Researcher: The target is the putative damage-inducible protein DinB from Chitinophaga: MIQTATPATRSALSDLVKGTAAYNLWANKTMVEWLKSKAPEQFETEVASSFSSIKSTLHHILTCQNWWLDNLQQTNPAFTYGEVYTGSVSDLLEDIVTASAHFADYVMSLSDAELQATCEVPIPFTGDFNIPRFEMVQQMAYHATYHRGQVVTIGRHVGITDATNTDYMYWNLLAR

The starting design is a 79-residue minibinder: HQLTLADVQAIGREVEALRARVTPENLLDIAQELWDYRRQLKQAIKTSEDPDVRALAREIVPVIDAFAKEHMAGHPALQ

The predicted pose of the binder on its target:
Amino acid sequence: MIQTATPATRSALSDLVKGTAAYNLWANKTMVEWLKSKAPEQFETEVASSFSSIKSTLHHILTCQNWWLDNLQQTNPAFTYGEVYTGSVSDLLEDIVTASAHFADYVMSLSDAELQATCEVPIPFTGDFNIPRFEMVQQMAYHATYHRGQVVTIGRHVGITDATNTDYMYWNLLAR
Amino acid sequence: HQLTLADVQAIGREVEALRARVTPENLLDIAQELWDYRRQLKQAIKTSEDPDVRALAREIVPVIDAFAKEHMAGHPALQ
Repeated sequence: MIQTATPATRSALSDLVKGTAAYNLWANKTMVEWLKSKAPEQFETEVASSFSSIKSTLHHILTCQNWWLDNLQQTNPAFTYGEVYTGSVSDLLEDIVTASAHFADYVMSLSDAELQATCEVPIPFTGDFNIPRFEMVQQMAYHATYHRGQVVTIGRHVGITDATNTDYMYWNLLAR
Repeated sequence: HQLTLADVQAIGREVEALRARVTPENLLDIAQELWDYRRQLKQAIKTSEDPDVRALAREIVPVIDAFAKEHMAGHPALQ
């Protein structure tokens, strides 16, 4: 008797990791919608932080998200610290949403086995590590969340006090 | 772009020169130049048809990684 193959069931790992990528897309879209109406000058104003402005913080989020996607895809990306974004603020905001959608789309395409498989990752100025894909997704999302928090705080210093809620559990229960 | 043996030998000399002139003020710039060389050397190890190129590149990468361990471990500028 020949049994038909059962479709692969989604694991808790797959649900968690794909949910994380979907949250990151929503959180970045929410941040971008909040920032779209703000004066371009407010993005350039220097405030002491990891990066000196909203614009440079947003650029760092974008660059690191793209770098992690490239490593998930094993394309051997270069890394250059201190690059300056040369587009407009509007271009940067659009690029963040586009990059987040590409990241989420790729993660959604991965099997449970592919999520558990390791990639060799050249961590800048450190060395090579074998990292499971699910941890690379976690790192990207945690890192983006960290810097979104800095954007909110820098915003208060430059007169932007109306940040919208990007809480994970709000998204998970009410907005997904 | 394939690195020749002469190219890798020149990289080896430049790696030593960069390490020798590191200061607190230029550390991140030096680290970036070494990291860019490291990427080229790793690519040569994977793809070069010349075994002498691959062998020399394998000798230089650990020198760059030792620099990173000594100077960059936990460095706050690299979040």

How does it sit?

Modeller: Every structure and binding outcome here is computed; none was measured. The binder's second helix lies across target loops and strands. Its L28 touches target Y81, while A31, W35, M72 and L78 surround target F125. Its Q32, R39 and Q43 hydrogen-bond to the target's N76–Y81 loop, and R38 and K42 form salt bridges with target D128.

Researcher: Is the R38K mutant a stronger binder than the starting design?

Modeller: No, it is predicted to be weaker. Lysine keeps the salt bridge to target D128, but binder D65 now sits near that same negative charge, and Q43 loses its hydrogen bond to target N76. Arginine's broader charged group may suit this acidic spot better.

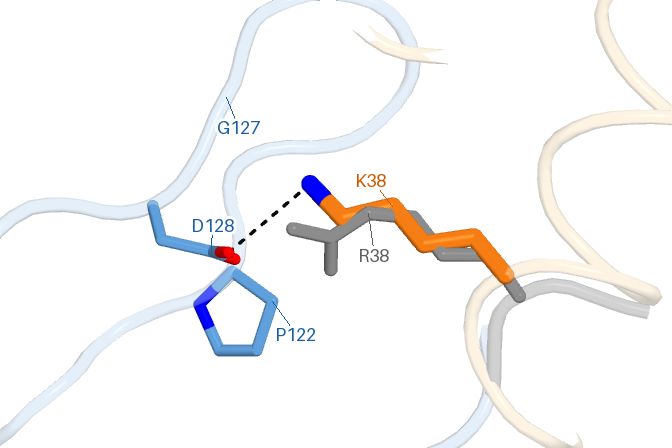
R38K beside target P122, G127 and D128, with the old side chain gray, the new one orange and target residues blue. The close-ups each come from a single predicted structure, whose polar contacts are dashed; the discussion ignores those that don't recur across predictions.

Researcher: Does K46E leave binding unchanged?

Modeller: Yes, essentially unchanged in the prediction. K46 only grazes target E120, so there is probably little attraction to lose. Glutamate puts like charges close together without evident cost, and the starting design stays.

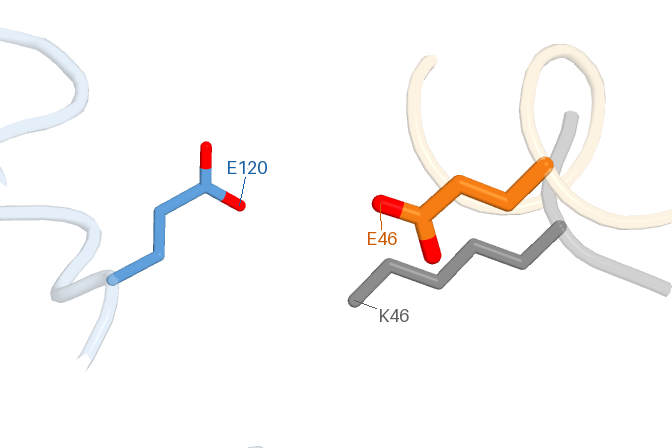
K46E beside target E120.

Researcher: Does L28R/A31P represent an improvement?

Modeller: No, a large predicted regression. Arginine gives up leucine's packing on target Y81. Proline still touches target F125 but may distort the helix, since it lacks a backbone NH. Either substitution could be responsible.

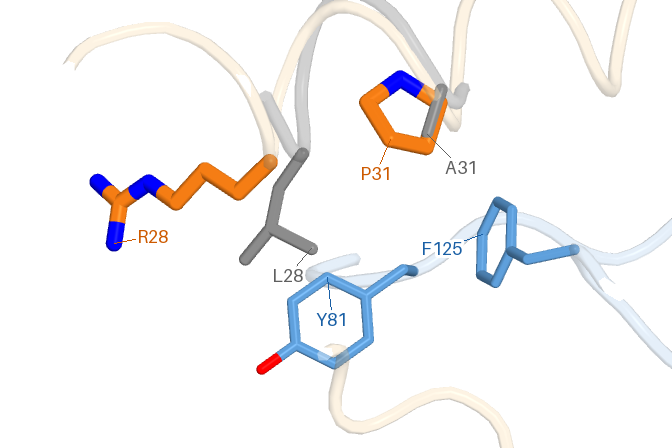
L28R/A31P with target Y81 and F125.

Researcher: How does R39Q change affinity?

Modeller: It is predicted to lower it. R39 hydrogen-bonds to the backbone of target N76 and rests against target A78. Glutamine only brushes target N76 and P122, perhaps because it is too short to hold that loop.

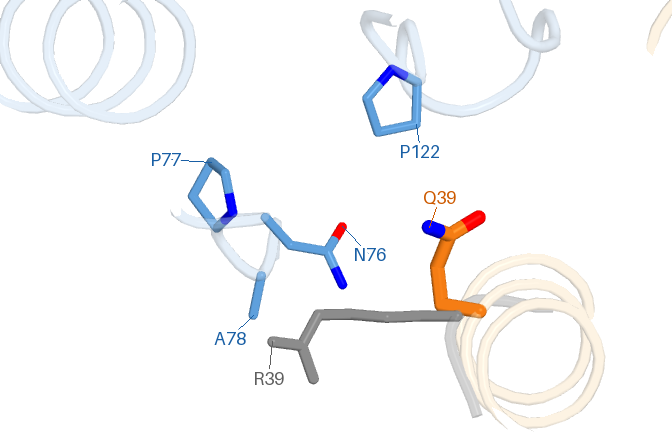
R39Q with target N76, P77, A78 and P122.

Researcher: Is binding lost with L78V?

Modeller: No, predicted binding is preserved. In the binder's tail, valine meets target F125 as leucine does, so a smaller nonpolar group seems sufficient. With no gain, it is not kept.

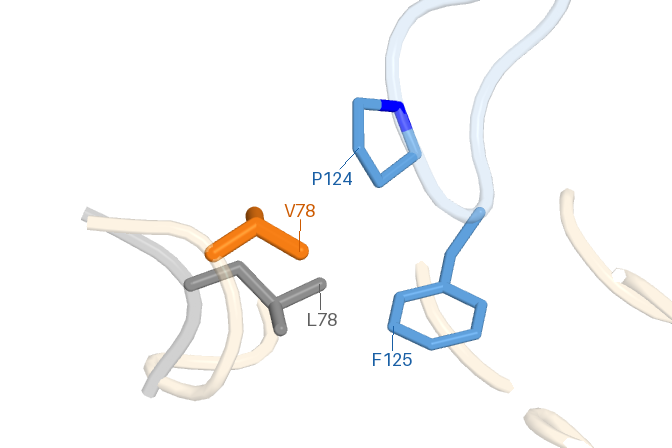
L78V beside target P124 and F125.

Researcher: Is D36F/Q79H a stronger binder than the best design so far?

Modeller: No, it is expected to be weaker. D36 barely reaches target F79, and phenylalanine finds no lasting partner. Histidine retains the backbone hydrogen bonds to target H60 and H143 but loses glutamine's bond to target Y146. Binder W35 also slips off target P122 and I123. The substitutions' effects cannot be separated.

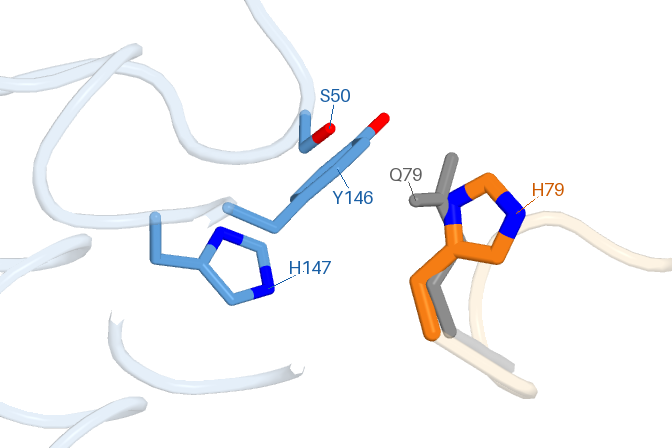
Q79H with target S50, Y146 and H147.

Researcher: Does M72Q leave binding unchanged?

Modeller: No, predicted binding goes down. Methionine, on the third helix, lies against target F125. Glutamine makes no stable contact, and binder L78 leaves that ring too. A polar amide is probably a poor neighbour for phenylalanine.

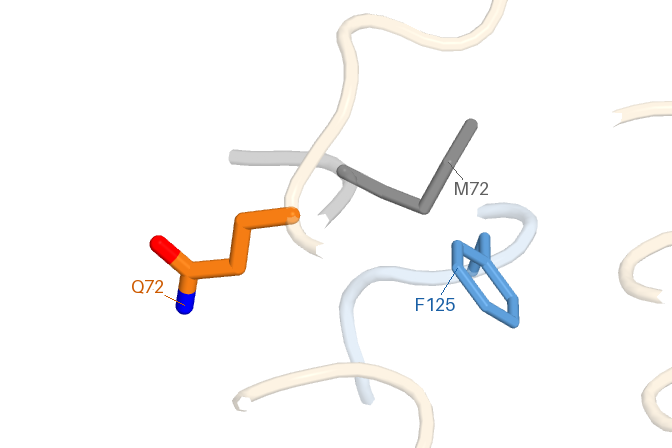
M72Q beside target F125.

Researcher: Does D29F/R39L improve binding?

Modeller: No, the prediction is a regression. Position 29 stays clear of the target with either residue. Leucine packs against target A78 and P122 but cannot supply arginine's hydrogen bond to target N76. That fits R39Q, though D29F may contribute.

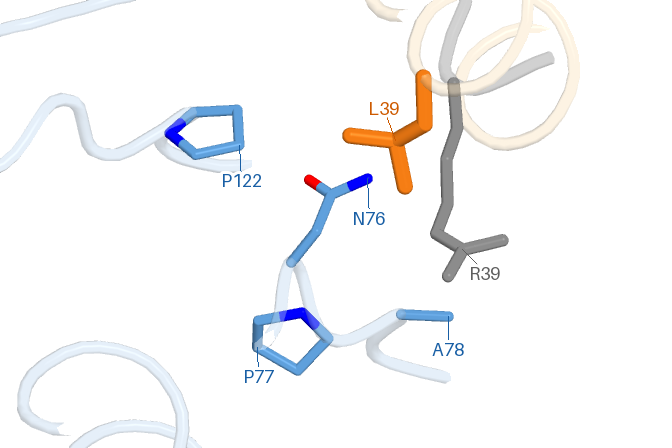
R39L with target N76, P77, A78 and P122.

Researcher: What does R39I/M72L do to affinity?

Modeller: It lowers predicted affinity sharply. Isoleucine loses arginine's hold on target N76 and A78, and leucine only skims target F125, where methionine fits closely. Two contact points weaken together, so neither alone explains the drop.

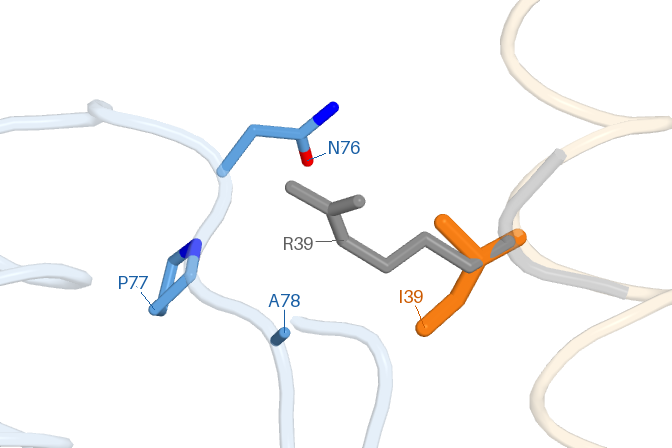
R39I with target N76, P77 and A78.

Researcher: Is binding lost with L28V?

Modeller: No, it is predicted to hold steady. Valine still packs against target Y81, suggesting that either nonpolar side chain serves. The starting design remains the best design so far.

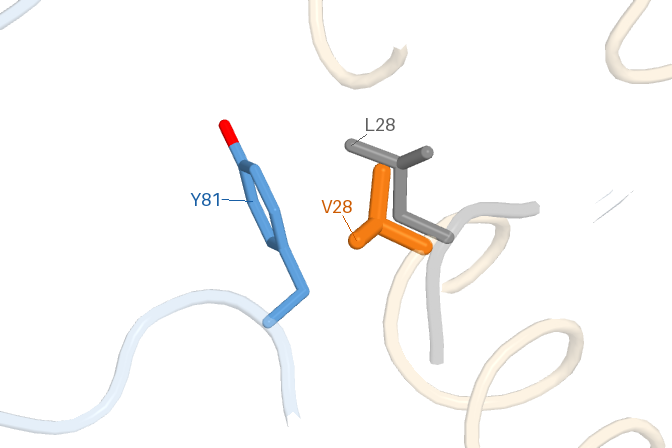
L28V beside target Y81.

Researcher: Is the Q32N mutant a stronger binder?

Modeller: Yes, stronger in the prediction, and it becomes the best design so far. Glutamine hydrogen-bonds to the backbone of target F79 and Y81 and touches target T80. Asparagine gives up the F79 bond, keeps the rest and adds packing on Y81. The shorter amide may seat more snugly against this loop.

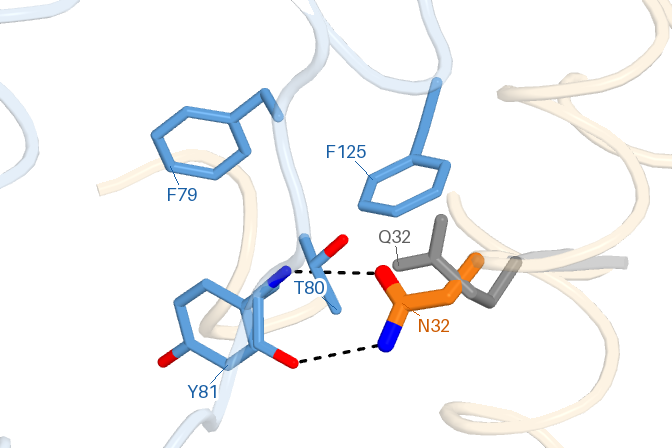
Q32N with target F79, T80, Y81 and F125.

Researcher: With N32 in place, does R38K leave binding unchanged?

Modeller: No, computed binding falls steeply. Again the salt bridge to target D128 survives while binder D65 approaches that aspartate. Binder K46 also loses a salt bridge to target E120, although K42 gains one. Positive charge alone seems insufficient at position 38.

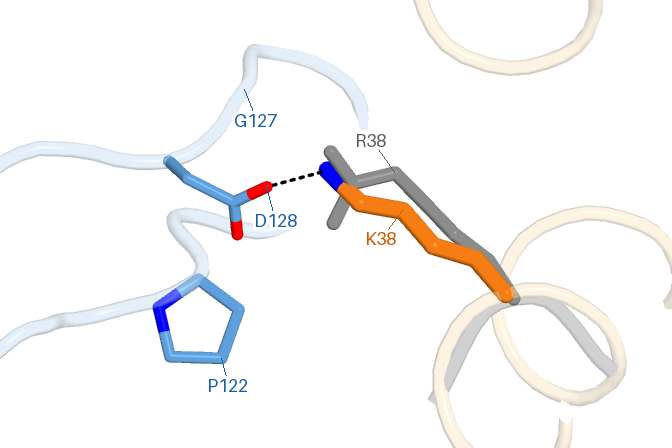
R38K in the N32 design, with target P122, G127 and D128.

Researcher: Does R38N represent an improvement?

Modeller: No, a large modelled regression. Short, neutral asparagine forms no salt bridge with target D128 and makes no other lasting contact. This position appears to need both arginine's reach and its charge.

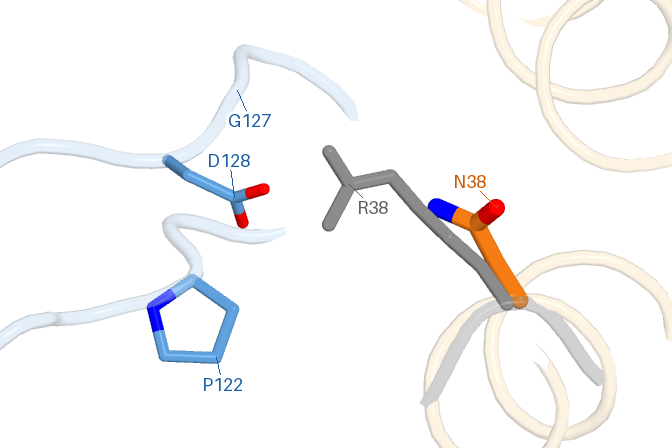
R38N with target P122, G127 and D128.

Researcher: How does D36E/A68L change affinity?

Modeller: It raises predicted affinity, and both substitutions are carried forward. Position 36 barely meets target A78 with either acid. Leucine, like alanine, touches target F125 but offers more nonpolar surface. Binder L28 now reaches that ring too, and W35 regains target P122 while leaving T126. Fuller packing is a plausible cause, but neither substitution appears alone.

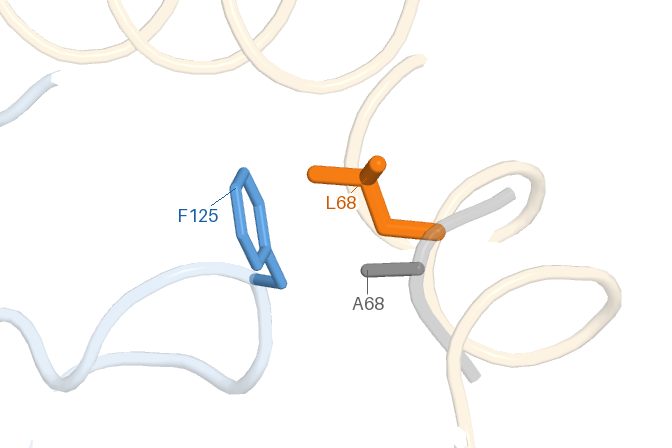
A68L beside target F125.

Researcher: Is binding lost with N32S?

Modeller: Yes, predicted binding declines. Serine loses asparagine's packing on target T80 and Y81 and its backbone hydrogen bond, only brushing Y81 and target F125. Shortening apparently helps only while the side chain still reaches the loop.

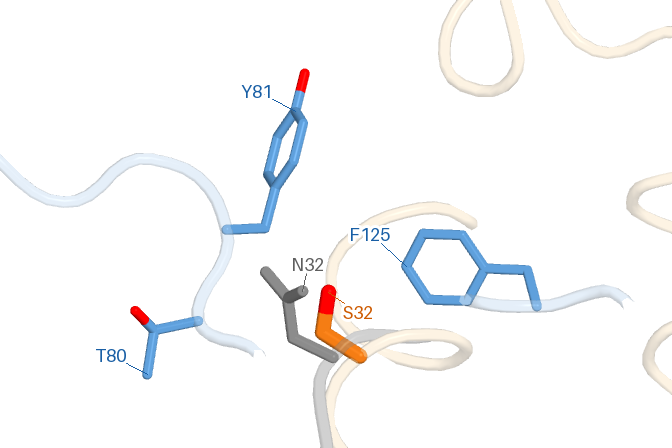
N32S with target T80, Y81 and F125.

Researcher: Is L68I/M72A stronger than the best design so far?

Modeller: No, it is predicted to be weaker. Isoleucine still touches target F125, but alanine falls short of it, and binder L28 loses that contact too. Removing methionine probably costs packing, as with M72Q, though isoleucine's branching could also matter.

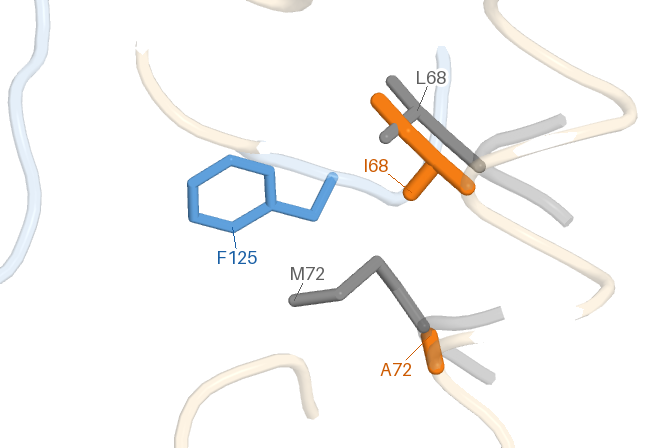
L68I/M72A beside target F125.

Researcher: Which design comes out best overall?

Modeller: Q32N/D36E/A68L, with a confidently modelled interface and far better predicted binding than the start. Its sequence is: HQLTLADVQAIGREVEALRARVTPENLLDIANELWEYRRQLKQAIKTSEDPDVRALAREIVPVIDAFLKEHMAGHPALQ

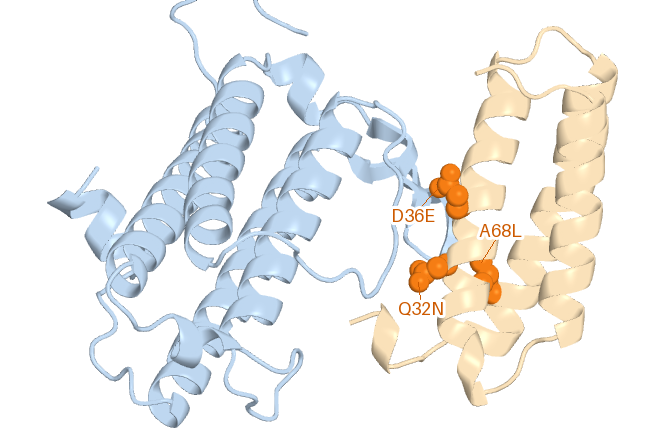
The whole final complex, with the target pale blue, the binder pale orange and the Q32N/D36E/A68L side chains as orange spheres.

Researcher: What does this target want from a binder?

Modeller: The predictions favor a nonpolar enclosure for target F125, built from binder L28, A31, W35, L68, M72 and L78, with W35 also covering target F79 and P122–P124. Valine is tolerated at 28 or 78, but every mutant replacing M72 fares worse.

Around that patch, they favor asparagine at binder position 32 for target T80 and Y81, arginine at 39 for the backbone of target N76, and arginine at 38 for target D128, accompanied by K42. Charge at 46 seems to matter little, at least in the starting design.

They argue against replacing either arginine, even with lysine at 38, against shrinking 32 to serine, and against a polar residue at 72. More tentatively, since the evidence comes from a paired substitution, they disfavor arginine at 28 and proline within the contacting helix.